Scientist: The target is a thioredoxin family protein from a Nitrospirota bacterium.
Target sequence: MAEEIVWGKSLRSALEQARTGNKLVLVAFLSRECEACIKMNKCTLITESVREYIKKYFVPVKYESGKDSDQFMRFGVTEKPAVIVFDSAGNEILRKIGYFEPGIFIEKLEKARKKAAHKAVRQ
Starting antibody, heavy-chain and light-chain variable domains: VH: QVQLVQSGAEVKKPGSSVKVSCKASGDTKGVPIVSWVRQAPGQGLEWMGGILRSDGETNYAPKFQDTVTITADKSTNTVYMEMRSLRSEDTAVYYCASSPGRGRSGYFLAPWGQGTLVTVSS VL: QSALTQPASVSGSPGQSITISCTGTSSDSALFNYVSWYQQHPGKAPKLMIFDVSKRPSGVSNRFSGSKSGNTASLTISGLQVEDEADYYCSSGNITRLTEVFGGGTKLTVL

Structure prediction before any mutation:
Amino acid sequence: MAEEIVWGKSLRSALEQARTGNKLVLVAFLSRECEACIKMNKCTLITESVREYIKKYFVPVKYESGKDSDQFMRFGVTEKPAVIVFDSAGNEILRKIGYFEPGIFIEKLEKARKKAAHKAVRQ
Amino acid sequence: QVQLVQSGAEVKKPGSSVKVSCKASGDTKGVPIVSWVRQAPGQGLEWMGGILRSDGETNYAPKFQDTVTITADKSTNTVYMEMRSLRSEDTAVYYCASSPGRGRSGYFLAPWGQGTLVTVSS
Amino acid sequence: QSALTQPASVSGSPGQSITISCTGTSSDSALFNYVSWYQQHPGKAPKLMIFDVSKRPSGVSNRFSGSKSGNTASLTISGLQVEDEADYYCSSGNITRLTEVFGGGTKLTVL
């Protein structure tokens, strides 16, 4: 049926893929136990519209609470769920905390893309 | 509070290798990243590379990509910098420095180790 | 990453103010959101004086201040003291890429 998001495990690899593919990097900070994280997975990230939007414009990376605690610390992520968008040079473009409905989540991601495109033109 | 103590000075011949250690003590949970910086006599600071201690992810300045390996041993809170194929121009003081990551108070290198002089001569 | 350019030397008299510049070759001013400044006396390890452009760590005198405009960061030392005579380095880091770059350094002489 519809395929799940294929999450990467390496931010370094994702940044290189984003550079060669002219994409952004989407990093999700999640937990198996947090109710808002479960809702994000089951109600938003599973949807075809979100999956297709992410696949088209982003290289997705997932970090899991506990397992990847140093990555949470590295980026100052203290609340879950969270997403951070980077451009391919590693600059943070957008950071959002909490659950978002599919349409709202796509709007946030689109704003990040427009912000990154504006920055690239001015370089 | 975190302190970084480096291994002692070394004298090496050209073509050999050196491995410098940097041991962290104190509240090391707030020190996910360690960088290596060198300074040749009379010269400025030169970043060599860095490591995320928990998983060993590294990155290097292009100049050092092929000759330097940075590793971490979590059980001893020690980071190592190994430089191979030493040349006389690699004579320098080598510093380790830590970074707490972005989420505590921004990004910076502090504290610094005391430095390790590596002298490369025939 | 782009090199950071600093003047080779600056000088001032006790009690005066001086400014040391740090200019990147990149047009991306966002890279300068994380500029740090380090003081180094001869034979000593560098000491963090300013981070995140303008923040001072605990124990650093308020005579030291930082700012930026476009691709140029500045360190200002007011009320110069003889003990301020040292080398000063700017740096810019990218924690996402685990990269850092230093400026060439500026020798401050207090006359």
Every statement about binding here is a computed prediction; nothing has been measured at the bench.

Scientist: The starting antibody is the first parent. Counting residues sequentially along each chain, light-chain L98 sits in CDR-L3 and rests against target R74. Could you give me your best estimate of whether L98W strengthens, weakens or preserves binding to the target?

Colleague: Weakens it, by this estimate, and by a large margin, so the parent stays as it is. The modelling finds no trustworthy placement for W98, which leaves no new contacts to read. Tryptophan is much bulkier than leucine, so a poor fit beside R74 is a reasonable inference.

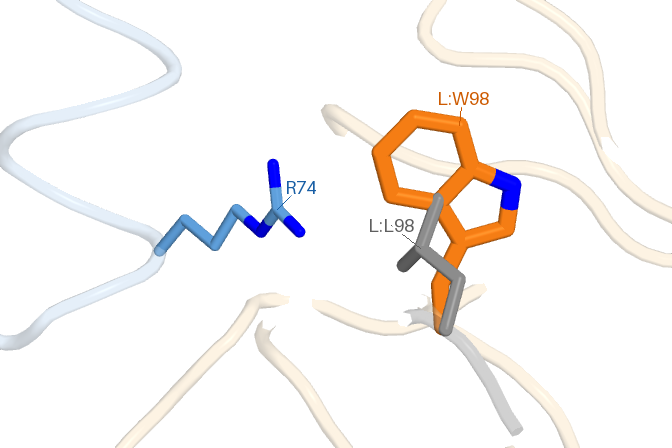
Light-chain L98W near target R74, with the old side chain in gray, the new one in orange and the target's residue in blue. Throughout, dashed lines are the polar contacts of just the one model drawn; the discussion ignores those that don't recur across predictions.

Scientist: Next is heavy-chain K29R, in CDR-H1. K29 only grazes target M73. Estimate whether this substitution improves, impairs or maintains binding.

Colleague: Likely maintains it: the design is predicted to be about level with the parent, and K29 is kept. R29 grazes M73 just as lysine does. Elsewhere, the hydrogen bond from heavy-chain S54 to target D70 disappears from the model. Both side chains are long and positively charged, which probably explains why so little changes.

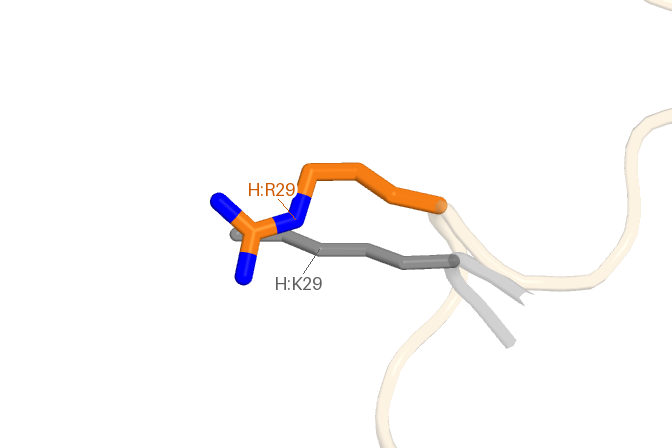
Heavy-chain K29R, with no target residue close enough to be drawn.

Scientist: Now two light-chain substitutions together, R97I and L98I, both in CDR-L3. R97 lies against target A89 and G90, and L98 against R74. Is this double variant a weaker or stronger partner for the target?

Colleague: Stronger, it appears from the predictions, and plainly so. Both substitutions are carried forward into a new parent. The contacts don't explain the gain, though. I97 lightly meets L15, R74, A89 and G90 on the target, and I98 has only a slight contact with R74. Light-chain N94 now hydrogen-bonds to the backbone of target G90, while the S54 bond to D70 is absent. With both residues changed at once, neither can be given the credit.

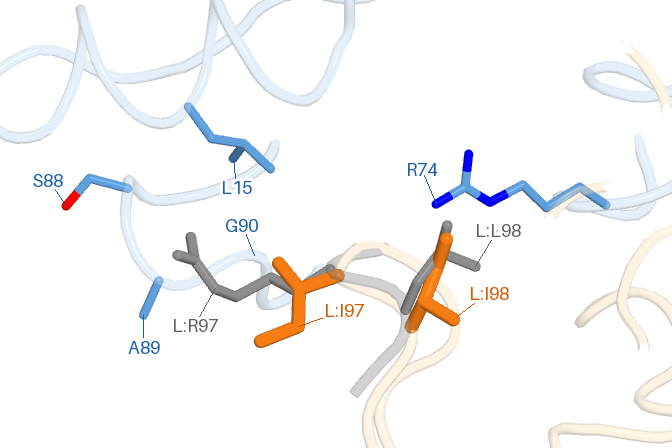
Light-chain R97I and L98I, with target L15, R74, S88, A89 and G90.

Scientist: Staying in CDR-L3, take light-chain N94L. In the parent, the N94 side chain hydrogen-bonds to the backbone of target G90. Is the N94L design predicted to be better, worse or the same as the parent for binding the target?

Colleague: Worse, on the predictions, so N94 stays. L94 makes only loose contact with target A89, G90 and N91. Heavy-chain G103 picks up a backbone hydrogen bond to target R95, but that doesn't rescue the design. Leucine's side chain cannot hydrogen-bond, so losing the link to G90 is the likely reason.

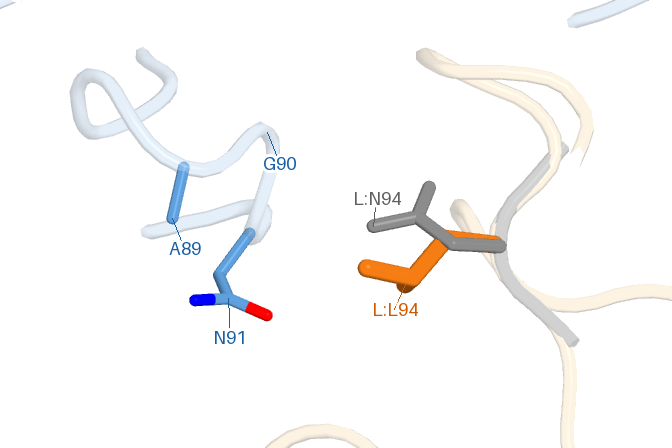
Light-chain N94L, with target A89, G90 and N91.

Scientist: Consider light-chain T96W, also in CDR-L3. T96 touches target L11, F75, F86 and G90. Its backbone hydrogen-bonds to R74, and its side chain to the backbone of G90. If the binder carried T96W, would its predicted binding get stronger?

Colleague: No, it would weaken instead, and the predicted drop is large. T96 is retained. The model gives W96 no reliable position, so its contacts can't be described. Tryptophan is far larger than threonine and lacks its hydroxyl group; either difference could be responsible.

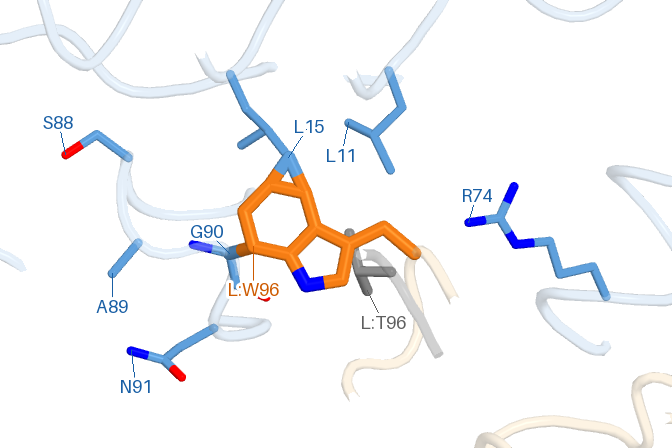
Light-chain T96W, with target L11, L15, R74, S88, A89, G90 and N91.

Scientist: Here is another pair: heavy-chain N59E in CDR-H2 and light-chain S27M in CDR-L1. N59 brushes target R12, while S27 has no steady contact with the target. Could you estimate whether the pair strengthens, weakens or preserves binding?

Colleague: Weakens it, by this estimate, and severely. The parent is unchanged. Neither E59 nor M27 is placed with any confidence. A negative charge near R12 might look attractive on paper, so the contacts offer no explanation, and the pair doesn't show which substitution does the harm.

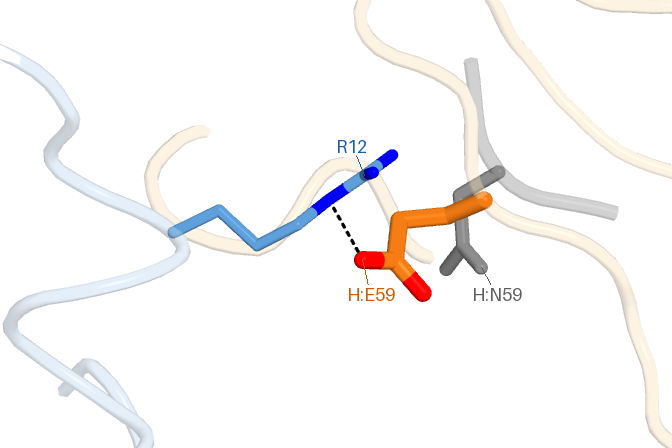
Heavy-chain N59E, with target R12.

Scientist: Light-chain I95N is next, in CDR-L3. I95 covers part of target R74 and hydrogen-bonds to it through its backbone. Estimate whether I95N improves, impairs or maintains binding.

Colleague: Likely impairs it, with a large predicted loss, so I95 stays. No dependable pose emerges for N95. Asparagine is polar where isoleucine is hydrophobic, and losing that greasy surface is the plausible cause.

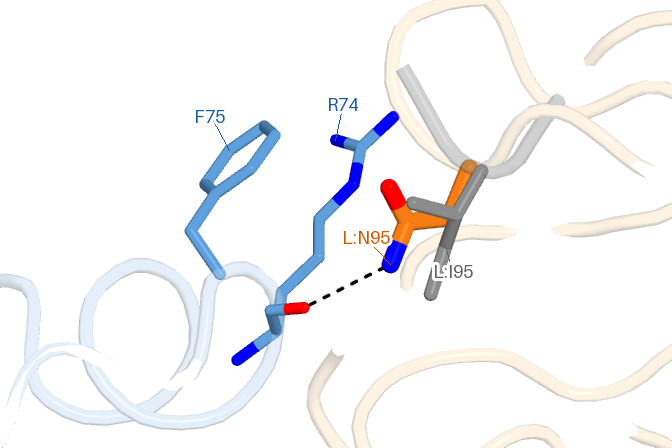
Light-chain I95N, with target R74 and F75.

Scientist: The same position also appears in a pair, light-chain I95E with heavy-chain L52Q. I95 has the R74 contacts just described, and L52, in CDR-H2, skims target Q71 and R74. Is this variant a weaker or stronger partner for the target?

Colleague: Weaker, it appears, and the model puts it far behind the parent, which keeps both original residues. Neither E95 nor Q52 settles into a reliable position. Both substitutions replace a hydrophobic side chain with a polar or charged one, which may be the trouble. The two effects can't be separated here, though I95N already casts suspicion on position 95.

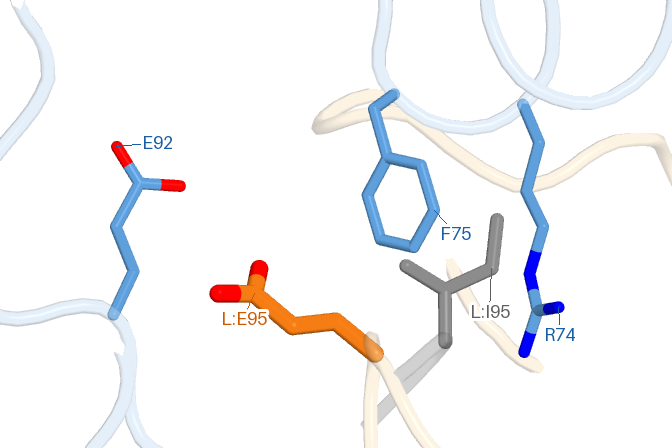
Light-chain I95E, with target R74, F75 and E92.

Scientist: What about light-chain I97R, which restores the starting residue at that position while I98 stays? I97 makes light contact with target L15, R74, A89 and G90. Is this design predicted to be better, worse or the same as the parent?

Colleague: Worse, by the predictions, so I97 stays. Yet R97 appears busier: its side chain hydrogen-bonds to the backbone of target S88 and lies against A89 and G90. The S54 bond to D70 returns as well. The contact picture therefore doesn't account for the loss. The design does isolate position 97: with I98 in place, isoleucine is favored there over arginine.

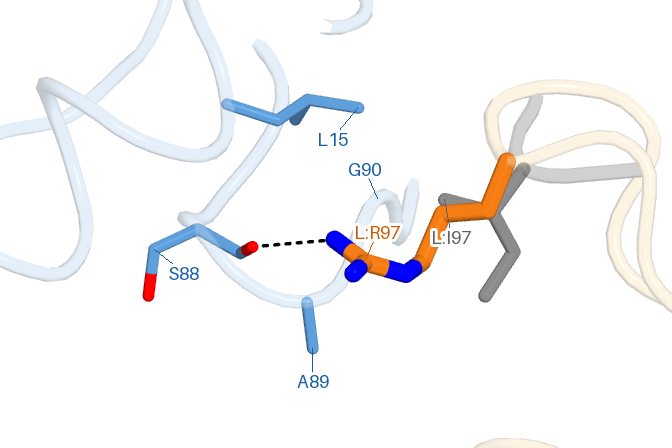
Light-chain I97R, with target L15, S88, A89 and G90.

Scientist: Back to position 96 with light-chain T96V. T96 still meets target L11, F75, F86 and G90, with a backbone hydrogen bond to R74 and a side-chain one to the backbone of G90. If the binder carried T96V, would its predicted binding get stronger?

Colleague: No, it would weaken, and by a wide predicted margin. T96 remains. V96 keeps the same neighbors and the backbone bond to R74, but the side-chain bond to G90 is gone. Valine is close to threonine in size but has no hydroxyl, so the lost polarity is the likely problem.

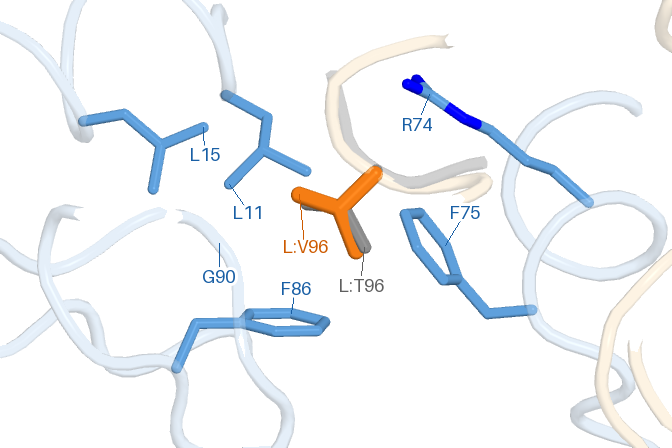
Light-chain T96V, with target L11, L15, R74, F75, F86 and G90.

Scientist: Turn to heavy-chain P32T, in CDR-H1. In the current parent, P32 leans on target R74. What is your best estimate: does P32T strengthen, weaken or preserve binding?

Colleague: Preserves it, by this estimate; the design is about level with the parent, and P32 is kept. T32 leans on R74 as proline does. Both side chains are small, so similar coverage of the target is a fair reading.

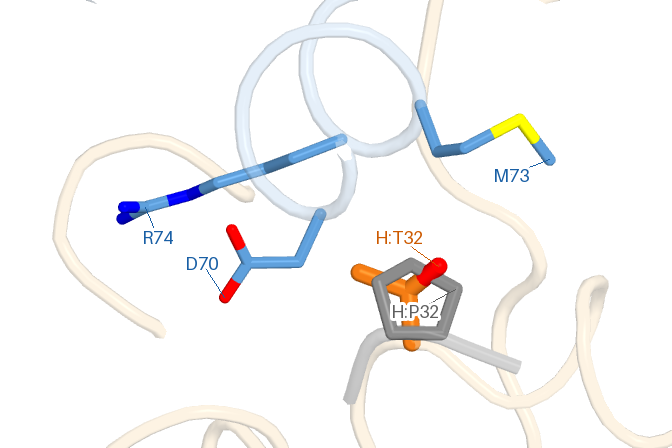
Heavy-chain P32T, with target D70, M73 and R74.

Scientist: And heavy-chain P32L, at that same position, where P32 contacts only target R74? Estimate whether it improves, impairs or maintains binding.

Colleague: Likely improves it, by a plain margin, so L32 joins the parent. L32 reaches target D70 and M73 as well as R74. Leucine offers a larger hydrophobic surface than proline or threonine, which probably accounts for the predicted gain.

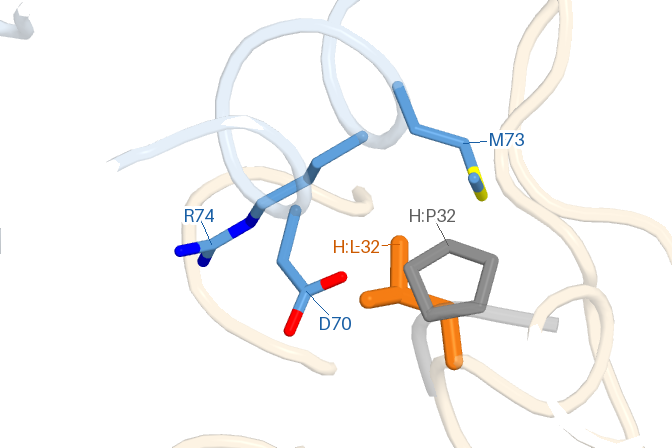
Heavy-chain P32L, with target D70, M73 and R74.

Scientist: Heavy-chain L52F comes next, in CDR-H2. L52 has only slight contact with target Q71 and R74. Is the L52F variant a weaker or stronger partner for the target?

Colleague: Stronger, it appears from the model, again by a plain margin. F52 is carried forward beside L32, I97 and I98. It sits firmly against target D70, Q71 and R74. The broader aromatic side chain likely covers surface that leucine leaves mostly open.

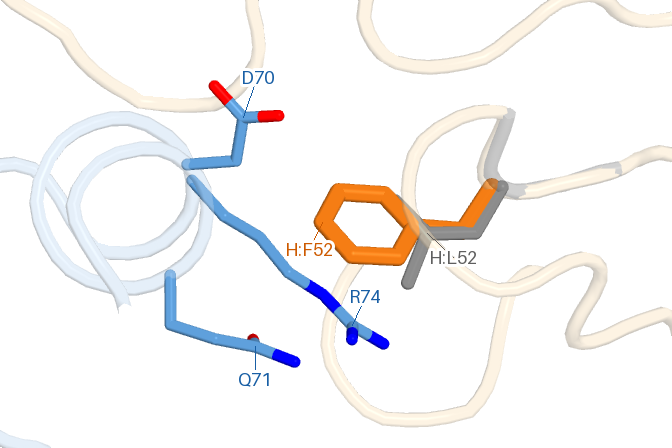
Heavy-chain L52F, with target D70, Q71 and R74.

Scientist: With that new parent, light-chain T96V can be asked again. T96 still touches target L11, F75, F86 and G90, and its backbone bonds to R74, but its side-chain bond to G90 no longer appears in the model. Is T96V predicted to be better, worse or the same as the parent?

Colleague: Worse, by a large predicted margin, so T96 stays. V96 itself keeps every contact T96 has in this parent. What disappears is on the heavy chain: R102 loses its backbone bond to target R74, its contact with F75 and its salt bridge with E92. The G90 bond alone therefore can't be the whole story. The missing hydroxyl remains a plausible cause, but how it would disturb R102 is unclear.

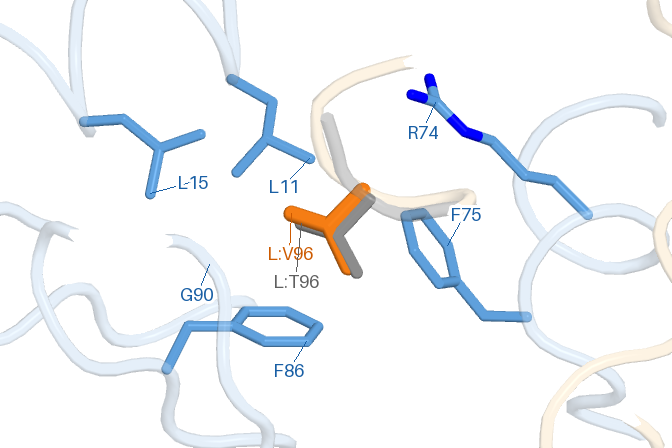
Light-chain T96V in the newer parent, with target L11, L15, R74, F75, F86 and G90.

Scientist: Then light-chain T96I, starting from the same T96 contacts. If the binder carried it, would its predicted binding get stronger?

Colleague: No, it would weaken instead, again by a large predicted margin, and the parent holds. I96 keeps L11, F75, F86 and the backbone bond to R74, but loses contact with G90. Heavy-chain R102 and light-chain I95 both come away from target F75. Isoleucine is bulkier than threonine and, like valine, has no hydroxyl, so the result fits a need for a small polar residue.

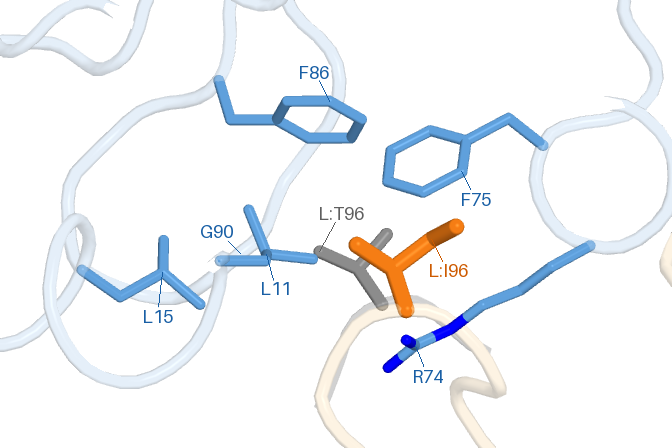
Light-chain T96I, with target L11, L15, R74, F75, F86 and G90.

Scientist: Consider heavy-chain E57I, in CDR-H2. E57 rests on target R12 and forms a salt bridge with R74. Could you estimate whether E57I strengthens, weakens or preserves binding?

Colleague: Weakens it, by this estimate, so E57 stays. I57 still rests on R12, but the salt bridge with R74 is gone. Isoleucine carries no charge to pair with arginine, which is the likely reason.

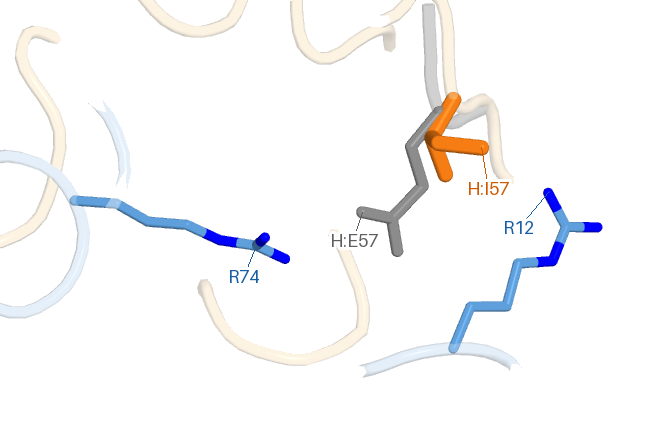
Heavy-chain E57I, with target R12 and R74.

Scientist: Which design stands as the overall best?

Colleague: The parent that E57I is compared with. It carries heavy-chain P32L and L52F with light-chain R97I and L98I, and it is predicted to be far better than the starting antibody.
Best design, heavy-chain and light-chain variable domains: VH: QVQLVQSGAEVKKPGSSVKVSCKASGDTKGVLIVSWVRQAPGQGLEWMGGIFRSDGETNYAPKFQDTVTITADKSTNTVYMEMRSLRSEDTAVYYCASSPGRGRSGYFLAPWGQGTLVTVSS VL: QSALTQPASVSGSPGQSITISCTGTSSDSALFNYVSWYQQHPGKAPKLMIFDVSKRPSGVSNRFSGSKSGNTASLTISGLQVEDEADYYCSSGNITIITEVFGGGTKLTVL

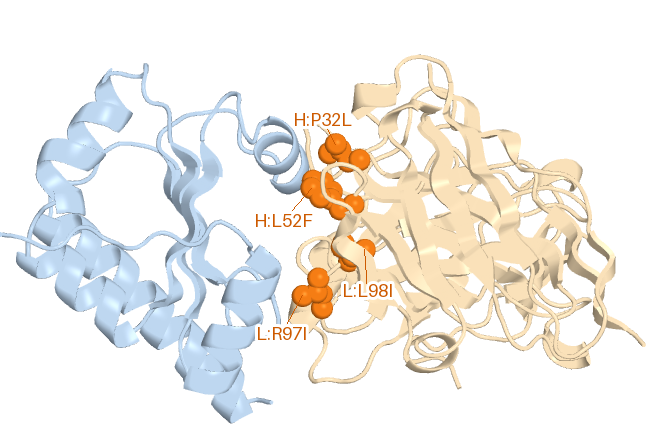
The whole final complex, with the target in pale blue, the binder in pale orange and the side chains that differ from the start as orange spheres.

Scientist: So what does this target want from a binder?

Colleague: The predictions favor a binder built around target R74, which both chains contact. On the heavy chain, they favor hydrophobic side chains with some reach at positions 32 and 52: leucine and phenylalanine cover R74 and its neighbors D70, Q71 and M73. Position 57 favors an acid that can pair with R74. R102 bridges to target E92 in the best model, though no substitution tests it directly.

On the light chain, position 94 favors a side chain that can hydrogen-bond to the backbone of G90, as asparagine does. Position 95 favors a hydrophobic residue; asparagine fails there, and glutamate fails in a pair. Position 96 is the strictest, favoring threonine over valine, isoleucine and tryptophan beside L11, F75, F86 and G90. Position 97 favors isoleucine over arginine, for reasons the contacts don't show. At 98, isoleucine is acceptable alongside I97, but its own contribution is unresolved.

The predictions advise against tryptophan at light-chain 96 or 98, and against giving up the charge at heavy-chain 57. They also caution against simply counting contacts: I97R gains several and still ranks lower, and the S54 bond to D70 comes and goes without tracking the outcome.